# A minibinder against an ankyrin repeat protein

The target was an ankyrin repeat domain-containing protein from Guillardia theta.

Target sequence: MKQLSIVLVLGWLLACPHATASVELDGHAFLDAVARGEEQAVNEMLSSGINPDQVLTPSGETAVHLAALSGNLNILHALLQAGANVNVITTGSDGLLPIEKRTPLMWFASSCQVDGVQALVDAGARADIENENGQTVLALIQNHVGDECAKVRKILQELEKKGREYNEAMKSDT

Starting binder sequence: MSEEEREELRRRAREYRRRGKEYIKSGKSSPEVSKELTAGLLQLRRELREIGDKEMVKKLSDMLIYIVKFDKLSRQ

Here is the predicted structure of the unmutated complex.
Amino acid sequence: MKQLSIVLVLGWLLACPHATASVELDGHAFLDAVARGEEQAVNEMLSSGINPDQVLTPSGETAVHLAALSGNLNILHALLQAGANVNVITTGSDGLLPIEKRTPLMWFASSCQVDGVQALVDAGARADIENENGQTVLALIQNHVGDECAKVRKILQELEKKGREYNEAMKSDT
Amino acid sequence: MSEEEREELRRRAREYRRRGKEYIKSGKSSPEVSKELTAGLLQLRRELREIGDKEMVKKLSDMLIYIVKFDKLSRQ
């Protein structure tokens, strides 16, 4: 007795806008869940196949940027495992907040989140991207004080050193 | 839910968004104000999602993100 063809069900769904809207992933709610540290909701949305880079805030923040606001390392790892781009620079002002152009690495480093900085570096974050004032992440944090900030500077200095050594090795083979 | 109840829900959402903007423009972070605004925005978003108002759900989500950013920037 269950002979409703899949064609009829699909046609009905296309004719009923509210049914289509109820099953779509909400990228703006995803970004909010990341920013507020809602780990379970983030994991559920990622498991449902949301692209972590699909929606940006009006200022151009990705989910990886917003993970710095909660400081939830598990959310950051989940985003990285989902293949989120770690090198997006924000577009700046949106009229409500005076937001500078920054990468996720700059956000994590400015708040001296050691483990988050390390995770971003391990995922391929670049330390050579500059903000609107020509500053790299090291320049932004050079005057930050505290043990955590010193650890962040050390991580970033090692990243720059490895980049120079790689570039020199490439030249020596020519 | 009646059409009058739906419109009242949207009116309250617009009011909470206005209060969120005024909070940010004040430049003065307050844990008490932030907690109250956030709780109201989250509840209204749940209700508006149930009635299928996708546009207002998006606007409430954006305001929630603005409040988190403002509070974090103000702690520096």

All structures and changes in binding described here were computed predictions, not measurements.

## Helices 1 and 3 of the binder

The first mutant carried S61R in binder helix 3, and its predicted interaction with the target was greatly weakened. The small serine had rested against target H28, whereas with arginine the binder could not be placed with confidence. A long, charged side chain may not fit so close to the target. The starting design remained the current lead.

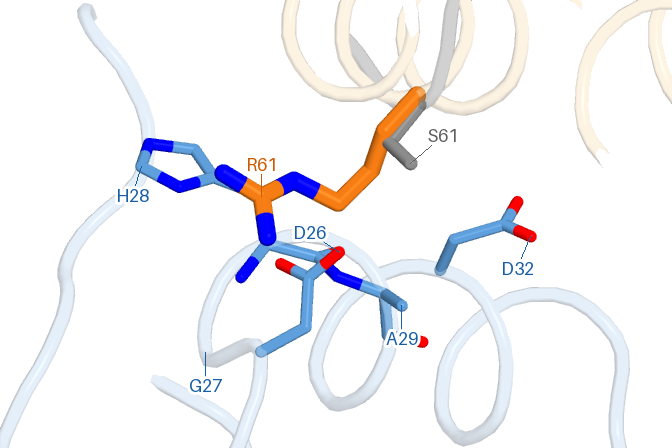
S61R laid onto the earlier design's pose, with the old side chain in gray, the new one in orange, and target residues including D26, H28 and D32 in blue. Only one of the repeated predictions is pictured each time, with dashes for its possible hydrogen bonds; the text goes by what most predictions agree on, which may be fewer bonds.

It seemed that Y16V, in helix 1, left predicted affinity about where it was. Neither tyrosine nor valine made a lasting contact with the target, which probably explains why losing the ring mattered so little. The swap was not kept.

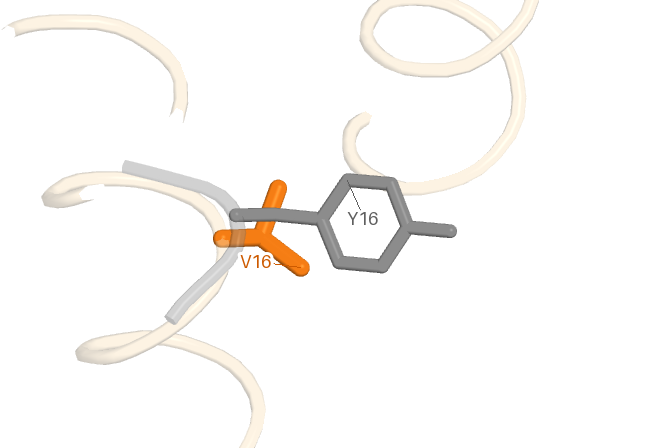
Y16V, with no target residue near enough to be drawn.

Introduced into the current lead, L73Y impaired modelled binding. The helix 3 leucine had no consistent contact with the target, and tyrosine only grazed target L69, W107 and S111. Such faint contacts did not explain the decline, and L73 stayed.

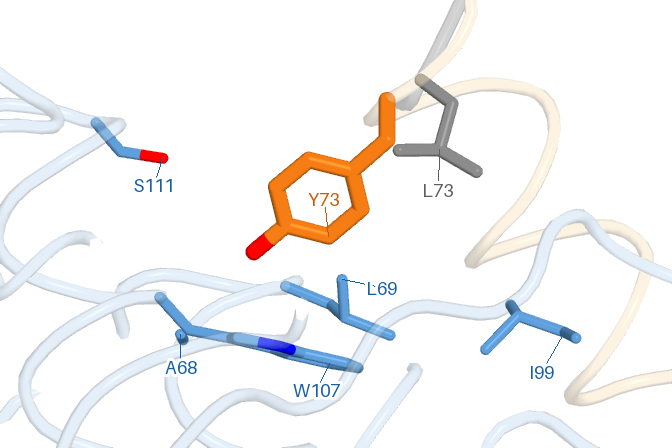
L73Y with target residues including L69, W107 and S111.

The predicted effect of Y66N, also in helix 3, was stronger binding. Tyrosine had lain against target D94, L96 and L97 and formed a hydrogen bond with D94. Asparagine kept the leucine contacts but gave up those with D94. One reading is that fitting a bulky ring beside this target loop cost more than the hydrogen bond returned. The Y66N mutant became the current lead.

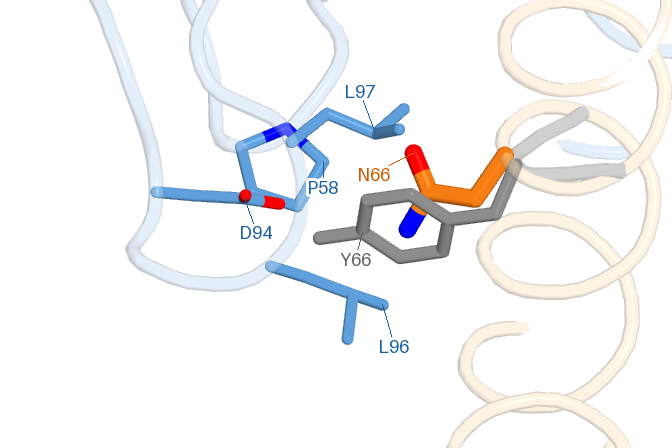
Y66N with target P58, D94, L96 and L97.

The modelled complex suggested that M56L, compared with the current lead, did not appreciably change binding. One hydrophobic side chain replaced another at a helix 3 position where neither steadily touched the target. M56 was retained.

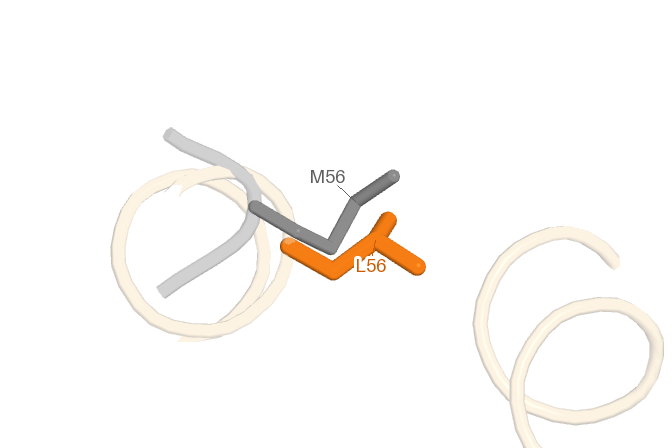
M56L, with no target residue close enough to appear.

## Side chains facing target H28, E61 and L96

In the S61E mutant, the predicted interaction with the target was much weaker. Serine's contact with target H28 gave way to a complex with no reliable pose. Since both a positive and a negative replacement had fared badly, size was a likelier cause than the sign of the charge. The swap was discarded.

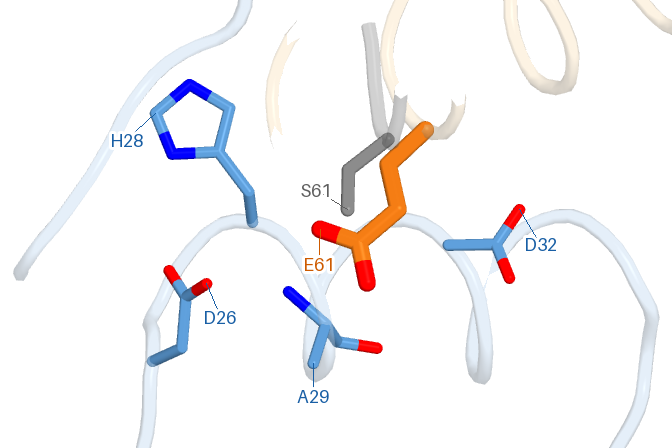
S61E with target D26, H28, A29 and D32.

K69Y, in helix 3, appeared to leave computed affinity far lower. In the current lead, the lysine formed a salt bridge with target E61 and lay against target L69, L97 and W107. Lysine suits such mixed surroundings because it carries its charge at the end of a flexible hydrocarbon chain. Tyrosine, which cannot form that bridge, gave no dependable pose and was not kept.

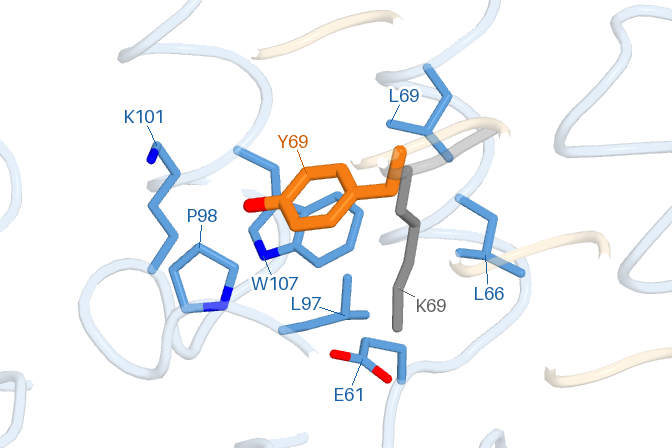
K69Y with target residues including E61, L69, L97 and W107.

Placed in helix 1 of the current lead, K25F reduced predicted binding. Lysine and phenylalanine both sat against target L96. An aromatic ring might look like the more natural partner for a leucine, but it reached no additional target residue, and the contacts alone did not account for the loss. K25 stayed.

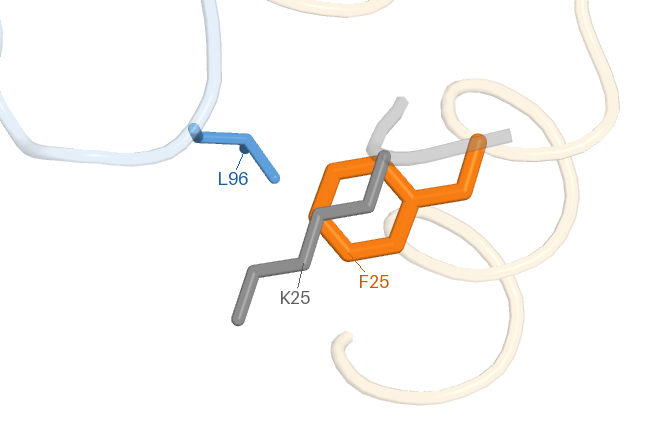
K25F with target L96.

The expected effect of K25M was weaker binding. Methionine only brushed target L96, and elsewhere the salt bridge between binder R49 and target D26 disappeared. Taken with K25F, this suggested that the position preferred a charged or polar tip despite its hydrophobic neighbour. The current lead was unchanged.

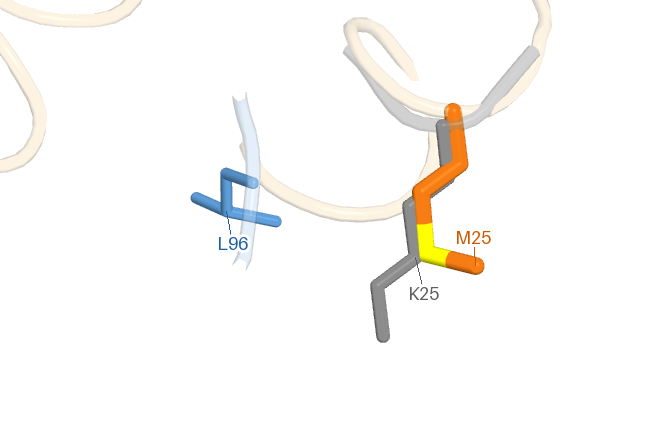
K25M with target L96.

## The binding face of helix 3

The modelled complex indicated that I65D greatly loosened binding relative to the current lead. Isoleucine had nestled among target L31, D32, T57 and L66, and with aspartate the binder's placement became uncertain. Burying a carboxylate beside leucines would strip it of water, and target D32 would probably repel it as well. I65 was retained.

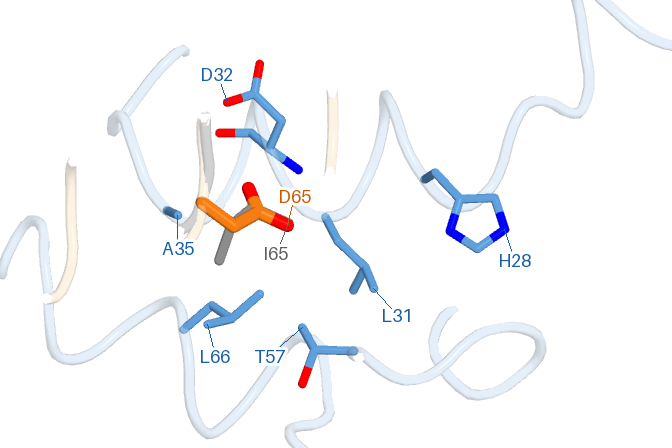
I65D laid onto the earlier design's pose, with target residues including L31, D32, T57 and L66.

In the D62L mutant, the predicted interaction with the target was greatly strengthened. Aspartate had touched target P58, while leucine lay against both P58 and H28. The rings of proline and histidine offer surfaces that a nonpolar side chain can cover without the cost of burying a charge, which plausibly explained the gain. It came despite the loss of binder R49's salt bridge with target D26 and binder K72's hydrogen bond to the backbone of target L69. This mutant, carrying D62L and Y66N, became the current lead.

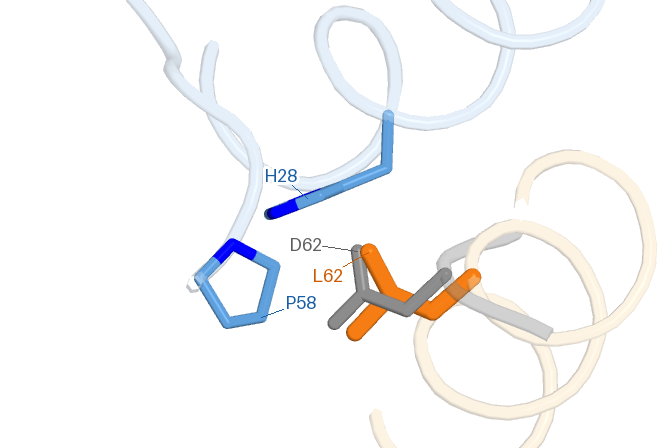
D62L with target H28 and P58.

It appeared that K69G left predicted affinity far lower. The lysine had still been paired with target E61 and in contact with target L97, but glycine yielded no trustworthy pose. Glycine removes the side chain and can also destabilize a helix. Its shared feature with tyrosine here was the missing positive charge, so the salt bridge probably mattered. K69 stayed.

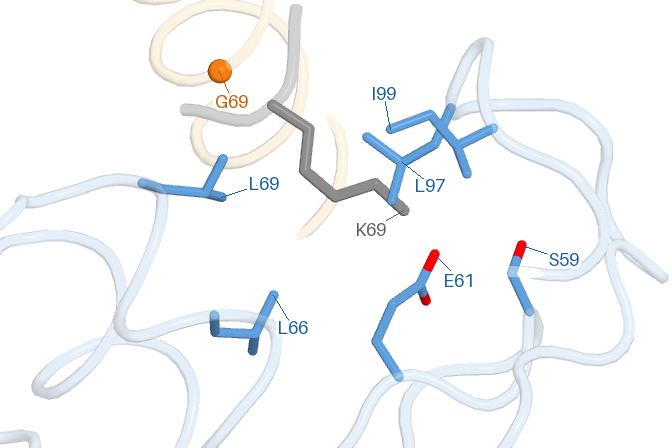
K69G with target residues including E61, L69 and L97.

Swapped into the current lead, F70Y did not noticeably alter modelled binding. Either ring rested on target L97, so the added hydroxyl seemed to be tolerated. Salt bridges appeared from binder R49 to target D26 and from binder K54 to target E24, yet brought no clear net benefit. The swap was not carried forward.

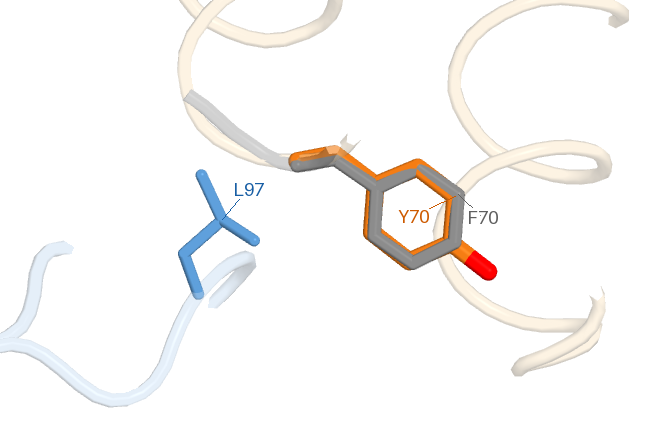
F70Y with target L97.

The computed effect of K58Y was much weaker binding. Tyrosine contacted target H28 as lysine had, and binder K69 even gained a salt bridge with target D94, so the contacts left the drop unexplained. Losing a positive charge in the vicinity of target D26 was one possible cause. K58 was kept.

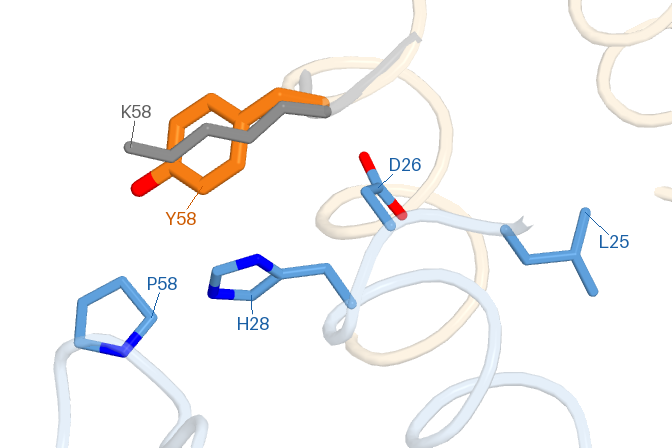
K58Y with target L25, D26, H28 and P58.

The modelled complex suggested that V68E bound far more loosely than the current lead. Valine had fitted against target A35, R36 and L69. With glutamate, the binder adopted a different pose, which put this position beside target H28 and P58. The original site apparently suited a compact hydrophobic group better than a longer acidic one, even with an arginine nearby. The swap was dropped.

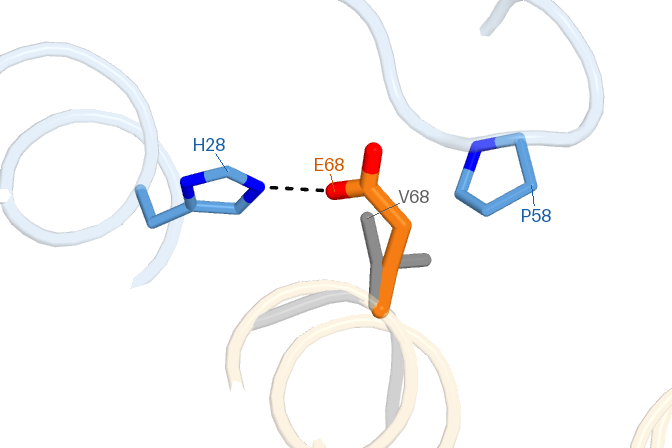
V68E with the old binder laid onto the new pose, showing target H28 and P58.

## Helix 2 and the contacts around target L96

In the R49L mutant, altered in helix 2, the predicted interaction was greatly weakened. In the current lead, arginine only skimmed target A29, and leucine made no lasting contact at all. Nevertheless, the pose shifted and binder N66 lost touch with target L96. R49 had paired with target D26 in some other designs, so its charge may have helped orient the binder, although that is an inference. R49 stayed.

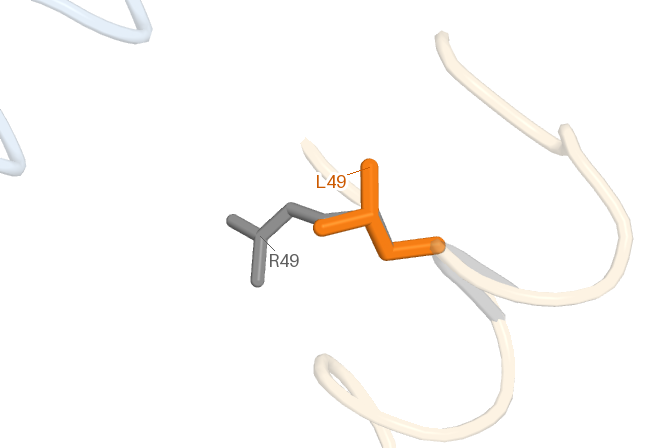
R49L with the old binder laid onto the new pose and no target residue near enough to be drawn.

N66F, in helix 3, seemed to leave predicted affinity lower. Asparagine had touched target L96 and L97, whereas phenylalanine touched target P58 and L96. Binder I24 also lost its contact with target L97, though binder K69 gained a salt bridge with target D94. Asparagine had now outperformed both tyrosine and phenylalanine, supporting the idea that a large ring fitted poorly here. N66 was retained.

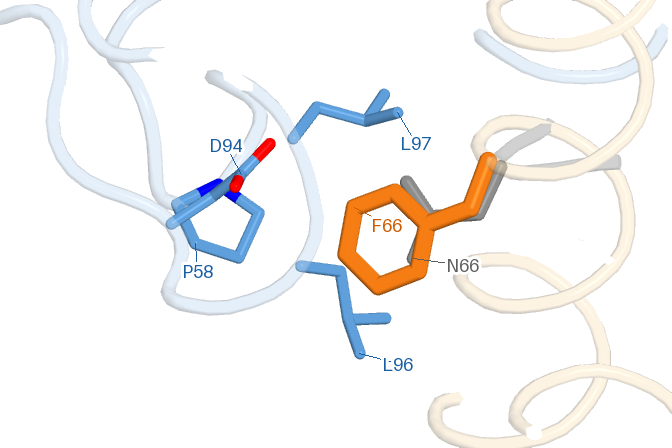
N66F with target P58, D94, L96 and L97.

Made in the current lead, K25R left computed binding essentially unchanged. Arginine kept the contact with target L96, and binder N66 gained a hydrogen bond to target D94. Arginine's being tolerated where phenylalanine and methionine were not pointed to a preference for a long, positively charged side chain. With no clear gain, the swap was not adopted.

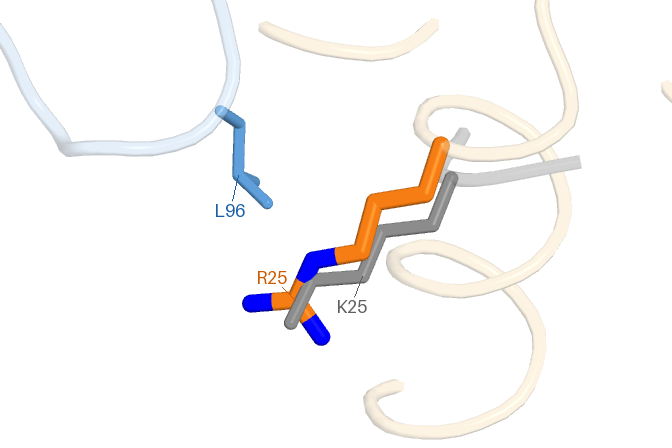
K25R with target L96.

## The interface as a whole

The best design overall carried D62L and Y66N, and its predicted binding was far better than that of the starting design, with a confidently modelled interface.

Final binder sequence: MSEEEREELRRRAREYRRRGKEYIKSGKSSPEVSKELTAGLLQLRRELREIGDKEMVKKLSLMLINIVKFDKLSRQ

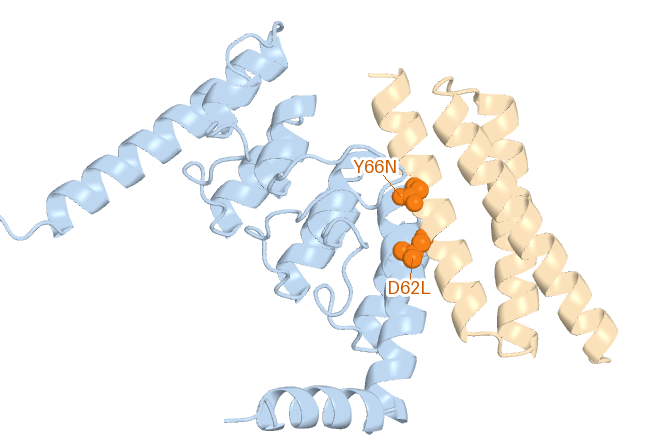
The whole final complex, with the target in pale blue, the binder in pale orange, and the side chains changed by D62L and Y66N as orange spheres.

Against this target, the predictions favored a binder whose helix 3 carried most of the interface through aliphatic side chains. Binder L62 covered target H28 and P58, binder I65 sat among target L31, D32, T57 and L66, and binder V68 met target A35, R36 and L69. At each of these positions, an acidic residue fared far worse. Beside them, modest size was favored: serine at binder position 61 over long charged residues, and asparagine at 66 over aromatic rings. Position 70 accepted either phenylalanine or tyrosine against target L97.

Around that core, the predictions favored keeping positive side chains: binder K69 for its salt bridge with target E61, binder K58 beside target H28, R49 on binder helix 2, and lysine or arginine at position 25 beside target L96. Binder R45 also paired with target D32, and binder I24 lay against target L96 and L97, but neither position was varied. The changes to avoid, by these predictions, were putting acids into the hydrophobic face, adding bulk at 61 or 66, and replacing the positive residues at 25, 49, 58 or 69 with uncharged ones.